The residue that stands out at this site is a histidine close to the end of the target's chain: it is the one side chain there that can switch between neutral and positively charged, and it sits at the edge of a surface that is otherwise mostly greasy strands and glycines. The target is a bacterial DUF3224 domain-containing protein, and the binder is a 77-residue minibinder. Structures and outcomes here are all computed: each verdict is a structure prediction model's opinion of the interface, and nothing was measured at the bench.

Target sequence: MTKTGTNVLAWVLGAVLFQGCASTPAAATPTRTGSETNMTKHVKGIFNVKATPLAPDAGAAESPIGRLSIDKRYHGELEGTGVGQMLATLDAGQSGGYVALERVTGTLQGRKGSFTLMHSGSMTRGAFKVVGSVVPESGTDELQGISGSYEIQIDEKGVHLYVLDYTLSAQP

Starting binder sequence: PLPGYRRIRRYPLLQPNQVLIIDIYEHEDDPDDIIVVILDANGDVLDEVSTDDDGDDDYVEVDHGGIELVIPVKKSN

Modelled complex:
């Protein structure tokens, strides 16, 4: 070996970097391209809510269904606003239901855009169940192709928590 | 119930582990005399706010259960 060759120095510069960088290794780094586009991403954070009761529709003065506008401020892995409305009823003490539509605008894990959430909940004698999803093809800008599910939790201090599980379609 | 008042509206706000009910009461003889009552799922009163307290506002703001409630209490024409 004419230089320090083969083992120490070349290994550090060439062999390690080549093998490590070429990383023909089975993709521990993570074959990110395929995984990123097909993987469900788990995000969570908190949000603040402003709710405003709205006047009933014409001719519905005694309606058992209340209509409210909602304004949310999202923090965490989603940063932005949610603006929408809900319809709700509580017909038998601790049993009732709601539906809502909400437009979200902001940044989701570094991707800027907007999308629409639809969600509903039912309560049966105090037991609560929520279903939420991204409205099909509602994503814009860097969030085009978003789909997923959305849930709300409230902790013991009254803090509103969200969980969004989403994917992004890369298909043209 | 409030003597001399009539409940004119109810808005349920259903959330996991938290129910808020917003009841709007109007005085039988004075529609500008409004009382807003916030209740839980059992019907227990959590808060009560009267327009007499704030006289000149078109709405009542109440923060309860981590929600800011903005409740219109005076009907604009």
């Amino acid at each position: 070996m004419t230089k320090t060759g083969t083992n120490v120095l070349a290994w550090v510069l060439g062999a390690v970097l080549f093998q490590g960088c070429a990383s023909t290794p089975a993709a521990a780094t993570p074959t990110r391209t395929g995984s990123e586009t097909n993987m469900t991403k788990h995000v969570k954070g908190i949000f603040n809510v402003k709710a405003t009761p709205l006047a009933p529709d014409a001719g519905a003065a005694e309606s058992p269904i209340g209509r409210l506008s909602i304004d949310k401020r999202y923090h965490g892995e989603l940063e932005g606003t949610g603006v929408g409305q809900m319809l709700a009823t509580l017909d038998a003490g601790q049993s009732g239901g709601y539906v809502a539509l909400e437009r979200v605008t902001g940044t989701l894990q570094g991707r800027k855009g907007s999308f629409t959430l639809m969600h509903s909940g039912s309560m049966t004698r105090g037991a609560f169940k929520v279903v939420g999803s991204v409205v099909p093809e509602s994503g814009t800008d860097e969030l085009q192709g978003i789909s997923g599910s959305y849930e709300i939790q409230i902790d013991e201090k009254g803090v509103h928590l969200y969980v969004l599980d989403y994917t992004l379609s890369a298909q043209p | 119930p409030l003597p001399g008042y009539r409940r004119i509206r109810r808005y349920p706000l259903l959330q996991p582990n938290q129910v808020l009910i917003i009841d709007i009461y109007e005085h039988e003889d004075d529609p500008d005399d409004i009382i807003v009552v916030i209740l839980d799922a059992n019907g227990d009163v959590l808060d009560e706010v009267s327009t007499d307290d704030d006289g000149d506002d078109d709405y009542v703001e109440v923060d309860h259960g981590g929600i800011e409630l903005v409740i219109p209490v005076k009907k604009s024409n």

That histidine is the target's H160, and in the starting design the binder's Q15 hydrogen-bonds to it. Q15 belongs to the binder's first strand, which does much of the work. Y11 lies over the target's P53, L54, G66, R67 and L68, P12 covers A88, T89 and L90, L13 meets M86, and L14 rests on G96, G97 and F128. On the binder's sixth strand, I67 touches the target's V49 and H160, while E68 pairs backbone to backbone with V49 and A51. In a nearby loop, the binder's N42 hydrogen-bonds to the target's Q94. Each trial below changes two binder residues and is judged against the incumbent, the best design so far.

Trial 1 is P12I+E68K. As a variant of the incumbent, it is predicted to be a much weaker binder of the target, so the starting design stays. P12 had been sitting against the target's A88, T89 and L90, and E68 had been lying along K50 while its backbone paired with V49 and A51. With both substitutions in, the model no longer settles on a placement for the binder. A likely contributor is charge, since E68K sets a lysine beside the target's own K50, but the two changes can't be separated.

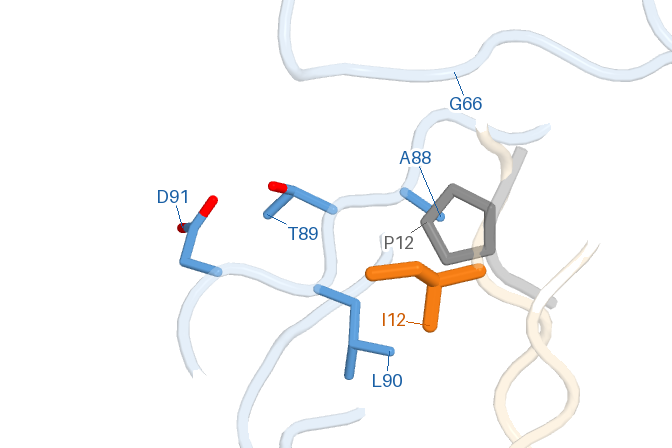
P12I with the old side chain in gray, the new one in orange and the target's G66, A88, T89, L90 and D91 in blue, the variant laid onto the earlier design's pose. Each close-up shows one of several predicted models, with close polar atoms joined by dashes; the discussion ignores those that don't recur across predictions.

Trial 2 is D47E+D57V. In silico, this pair should raise affinity for the target, and it becomes the incumbent. D47 is on the binder's fourth strand and D57 in a loop, and neither has a steady target contact before or after. The contacts therefore don't explain the gain. One possibility is that removing a negative charge at 57 helps a very acidic binder, but that is only a guess.

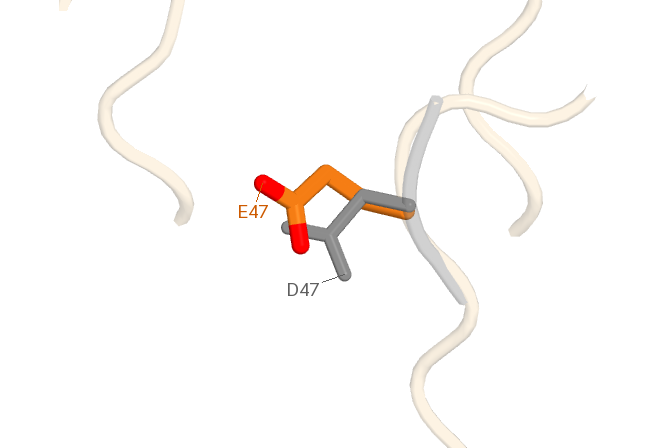
Close-up of D47E, with no target residue close enough to be drawn.

Trial 3 is S50D+T51V. With these in place, the binder is predicted to bind the target about as before, and the incumbent is kept. Binder residues 50 and 51 sit at the end of the fourth strand and in the loop after it, with no steady contact to the target in either version. A flat result fits positions that face away from the interface.

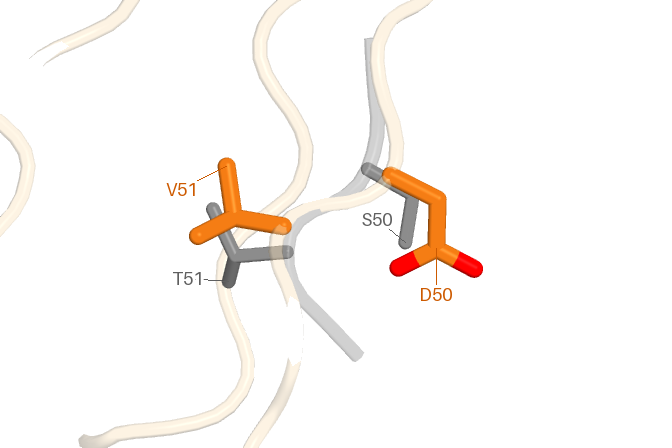
Close-up of S50D and T51V, with no target residue close enough to be drawn.

Trial 4 is L13Q+A41L. For this pair the model expects binding to fall, and the incumbent stays. Q13 still lies against the target's M86, as L13 did. L41 reaches much further than A41, which only grazed G93 and Q94: it now touches L90, Q94 and M123. The binder's I67 also shifts, giving up H160 for A51. So extra greasy contact from the loop doesn't rescue the pair. The probable cost is at 13, where a polar amide replaces a leucine next to a nonpolar methionine.

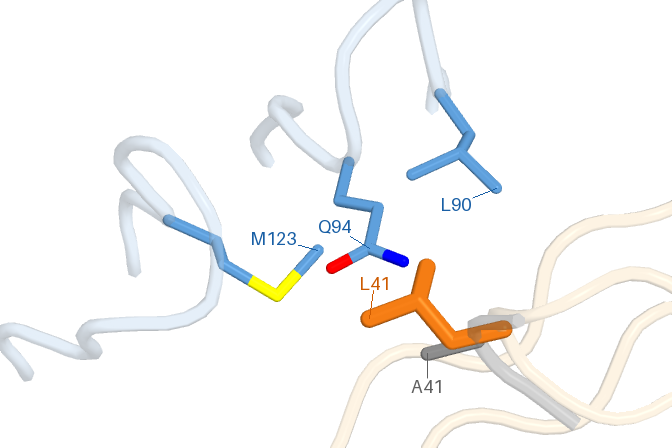
Close-up of A41L beside the target's L90, Q94 and M123.

Trial 5 is N42D+I67E. This variant is predicted to bind the target far less tightly than the incumbent, which is retained. N42 had supplied the hydrogen bond to the target's Q94, and I67 had rested on V49 and H160. Neither contact can be read afterward, because the model finds no placement it trusts. I67E puts a charge against the greasy V49, which plausibly hurts, though N42D may share the blame.

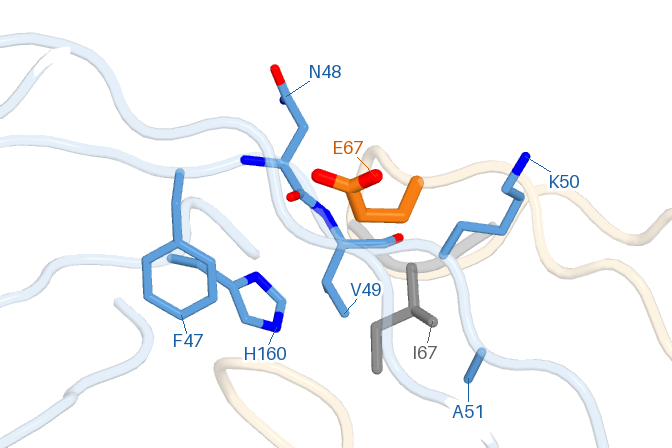
Close-up of I67E with the target's F47, N48, V49, K50, A51 and H160, the variant laid onto the earlier design's pose.

Trial 6 is A41S+L69M. Here the pair is predicted to keep binding steady, and the incumbent doesn't change. S41 grazes the target's G93 and Q94 just as A41 did, and M69, on the sixth strand, brushes A51 as L69 did. The binder's L13 picks up A51 and L68 along the way. Both swaps are modest in size and the light contacts survive, which is consistent with no change.

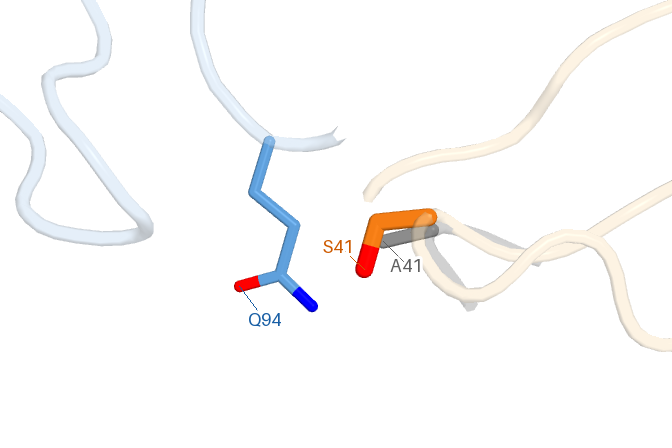
Close-up of A41S beside the target's Q94.

Trial 7 is L14M+P72F. As a variant of the incumbent, it is predicted to be a weaker binder of the target, and it is not carried forward. M14 keeps the target's G96 and G97 but trades F128 for M123. F72, near the end of the sixth strand, still touches T52 as P72 did, so its bulk gains no new partner. Both side chains at 14 are greasy, and the contact lists are too similar to explain the loss or to say which substitution causes it.

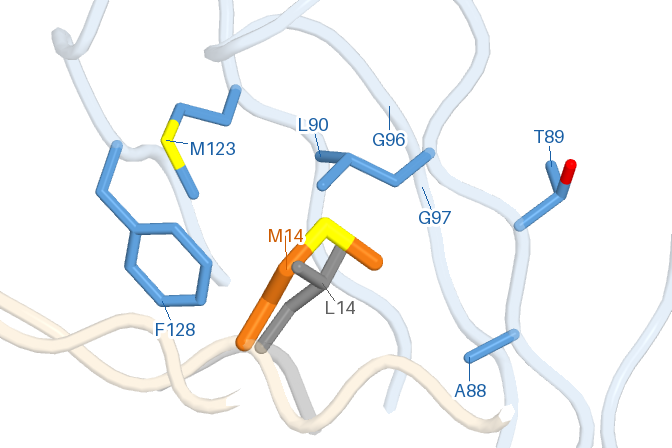
Close-up of L14M with the target's A88, T89, L90, G96, G97, M123 and F128.

Trial 8 is A41G+S76D. In silico, this pair should not alter affinity for the target, and the incumbent remains. G41 makes a hydrogen bond from its backbone to the target's Q94, where A41 had only light contact. Position 76, in the tail, has no steady target contact either way. The new bond apparently adds little, perhaps because glycine gives up a side chain to get it.

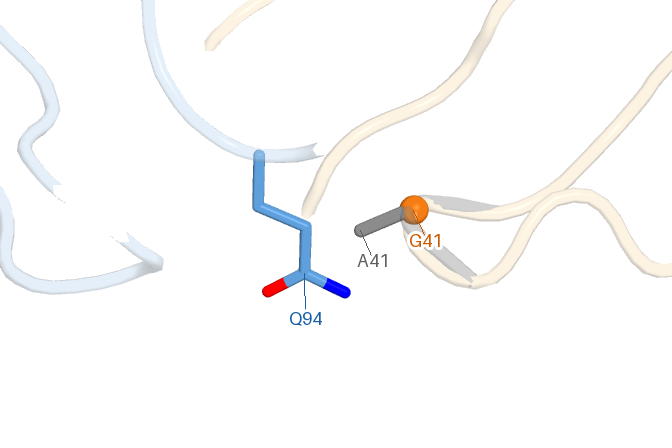
Close-up of A41G beside the target's Q94.

Trial 9 is L14Q+N42Q. With these in place, the binder is predicted to bind the target much more loosely, so the incumbent holds its spot. Q14 still touches the target's G96 and G97 but swaps F128 for Y98, and Q42 loses the hydrogen bond to Q94 altogether. Further along the first strand, R9 comes away from P56, Y11 from R67 and P12 from A88. New contacts from P16 and N17 to I154, and from I67 to A51, don't make up for it. A polar side chain in leucine's place is a reasonable suspect, alongside the lost bond at 42.

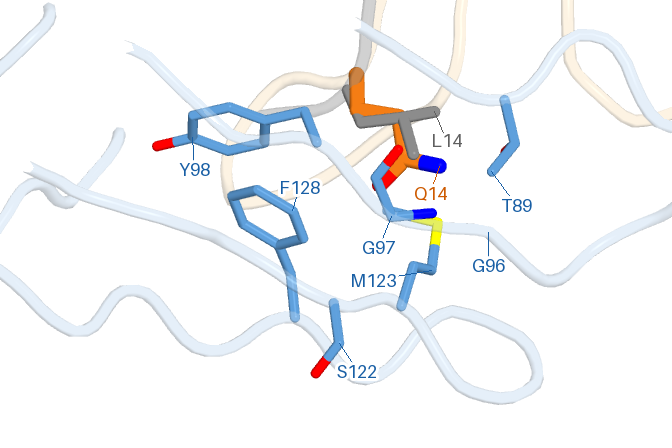
Close-up of L14Q with the target's T89, G96, G97, Y98, S122, M123 and F128.

Trial 10 is L14N+E68S. For this pair the model expects binding to fall sharply, and it is dropped. N14 looks busy: it hydrogen-bonds to the target's T89 and to the backbone of T89 and G97, and touches A88 and Y98. What it gives up is leucine's contact with G96, G97 and F128. S68 keeps every contact E68 had, the backbone pairing included. R7 even gains a salt bridge to E62. That points toward position 14, where the new polar bonds seem not to repay the lost greasy contact, although E68S isn't tested alone.

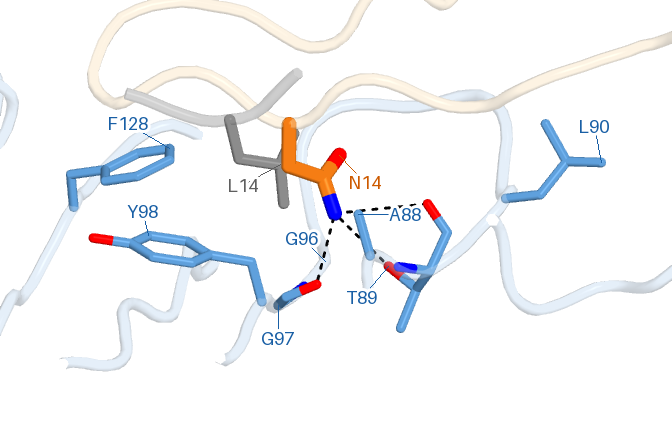
Close-up of L14N with the target's A88, T89, L90, G96, G97, Y98 and F128.

Trial 11 is Y11W+Q15E. This variant is predicted to bind the target more tightly than the incumbent, and it takes over that role. W11 stays on the target's P53, L54, G66 and L68, keeps the hydrogen bond to the backbone of L54 and adds one to the backbone of R67. E15 holds its hydrogen bond to H160 and its contact with I154, and now lies against H160 as well. Nearby, L13 moves from M86 to L68, while Q18 leaves I154 and I67 leaves H160. A larger aromatic at 11 and an acid beside a histidine both make chemical sense, but the predicted gain belongs to the pair.

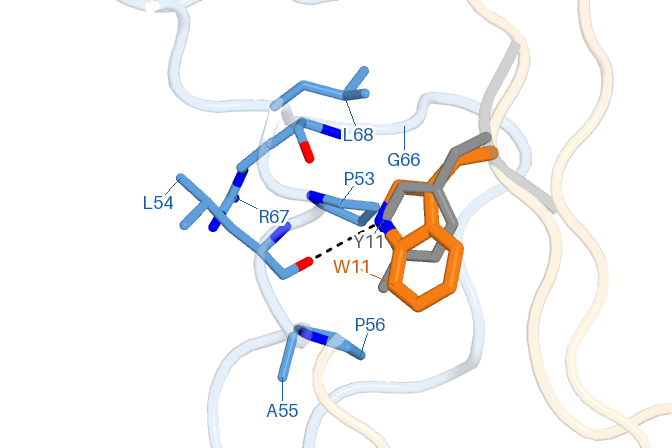
Close-up of Y11W with the target's P53, L54, A55, P56, G66, R67 and L68.

Trial 12 is E48Q+D63T. Here the pair is predicted to keep binding steady, and the incumbent stays. Binder residues 48 and 63 are on the fourth and fifth strands, away from the target before and after. Each substitution removes a negative charge, and at this distance that seems to matter little.

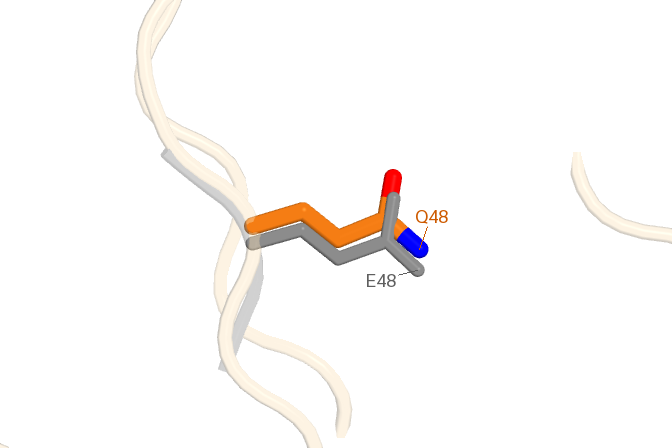
Close-up of E48Q, with no target residue close enough to be drawn.

Trial 13 is P12E+L13K. As a variant of the incumbent, it is predicted to be a much weaker binder of the target, and it is set aside. P12 had covered the target's A88, T89 and L90, and L13 had touched L68. With a charge at each position, the model can't commit to a placement. Neighboring charges facing a largely nonpolar patch are the likely problem.

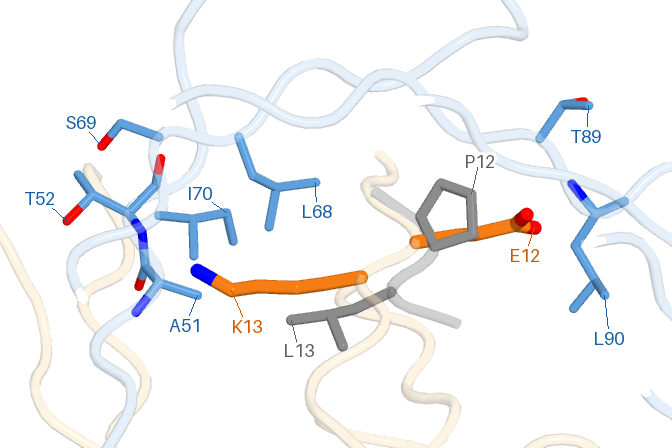
Close-up of P12E and L13K with the target's A51, T52, L68, S69, I70, T89 and L90, the variant laid onto the earlier design's pose.

Trial 14 is E48Q+Y59E. In silico, this pair should not alter affinity for the target, and the incumbent is unchanged. Neither 48 nor 59, on the binder's fourth and fifth strands, has a steady target contact in either version. W11 does drop its contact with the target's L68, but its other partners seem to be enough.

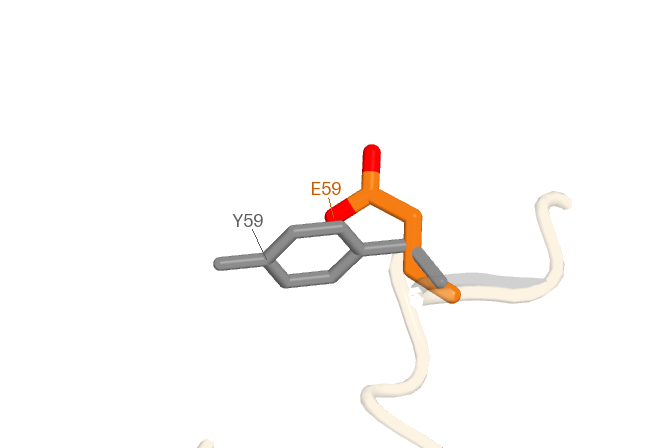
Close-up of Y59E, with no target residue close enough to be drawn.

Trial 15 is E26Q+S50D. With these in place, the binder is predicted to bind the target about as before, so nothing is carried forward. Both changed residues sit clear of the target. Elsewhere, Q18 returns to the target's I154, I67 to H160, and A41 makes a backbone hydrogen bond to Q94, while L14 loses F128. These small shifts may simply offset one another.

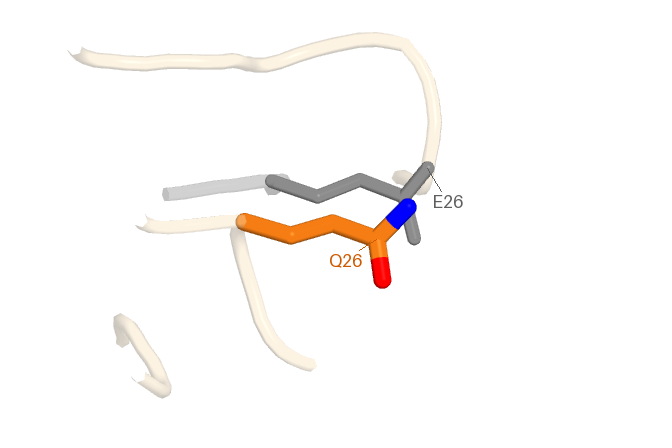
Close-up of E26Q, with no target residue close enough to be drawn.

Trial 16 is H27N+Y59E. For this pair the model expects binding to hold, and the incumbent stays. This time E59 does find the target, hydrogen-bonding to T2 and pairing backbone to backbone with K3. The binder's D52 forms a salt bridge with K3, its S50 makes a backbone hydrogen bond there too, and its V49 touches G5. N27 has no contact. All the new partners lie at the very start of the target's chain, which may be too loosely held to reward them.

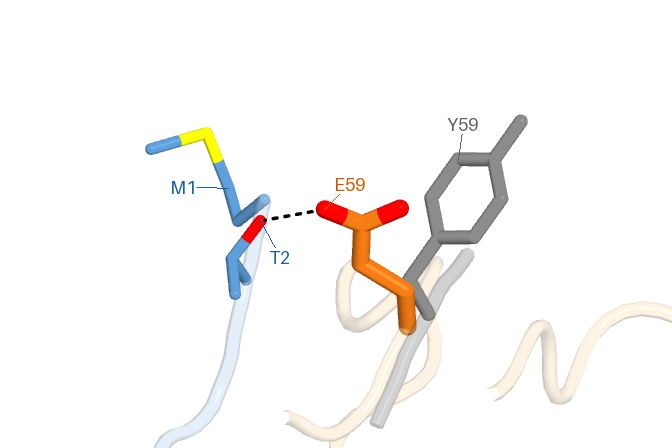
Close-up of Y59E beside the target's M1 and T2.

Trial 17 is R9I+I67N. This variant is predicted to bind the target far less tightly than the incumbent, which is retained. R9 had only light contact with the target's P56 and E62, and I67 was resting on V49. Afterward there is no placement the model stands behind. Asparagine is a poor match for V49's greasy surface, though losing R9's positive charge near E62 could also contribute.

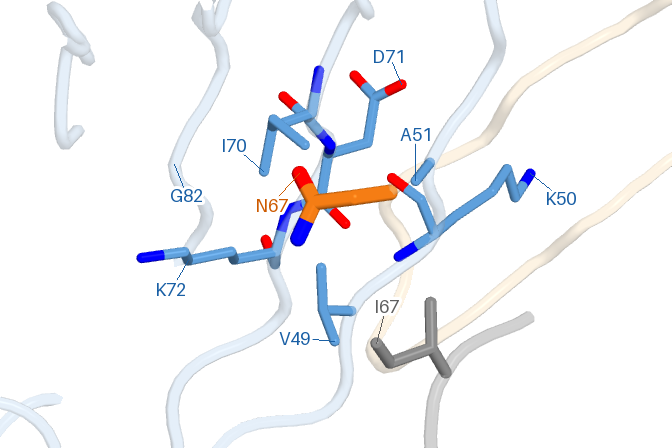
Close-up of I67N with the target's V49, K50, A51, I70, D71, K72 and G82, the variant laid onto the earlier design's pose.

The overall best is therefore the incumbent from trial 11, carrying D47E, D57V, Y11W and Q15E. It is predicted to bind far better than the starting design.

Final binder sequence: PLPGYRRIRRWPLLEPNQVLIIDIYEHEDDPDDIIVVILDANGDVLEEVSTDDDGDVDYVEVDHGGIELVIPVKKSN

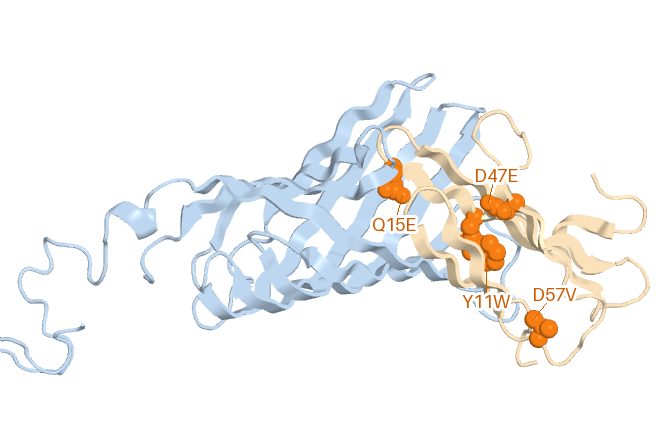
The whole final complex, with the target in pale blue, the binder in pale orange and the side chains that differ from the start as orange spheres.

So what does this target want? The predictions favor a first strand that is greasy along 11 to 14 and ends in an acid. Position 11 wants a large aromatic that can also hydrogen-bond to the target's backbone around L54 and R67. Keep proline at 12 and leucine at 13 and 14: every replacement tried there came with a predicted loss, though always alongside a second change. At 14, polar side chains fared worst, even when they found new hydrogen bonds. At 15, glutamate suits H160, with the caveat that it arrived together with W11.

On the sixth strand, keep 67 greasy against V49, since the charged and the polar version each lost the pose, though each had a partner substitution. Position 68 is probably best kept free of positive charge next to K50. In the loop, N42 is worth holding for its bond to Q94, while 41 tolerates serine or glycine. Positions 26, 48, 50, 51, 63 and 76 look free to vary, as does 59. D47E+D57V is a reminder that a predicted gain can come from outside the interface, for reasons the contacts don't show. Above all, avoid putting charged or polar side chains against the greasy strands, and don't assume that new contacts will bring a better prediction.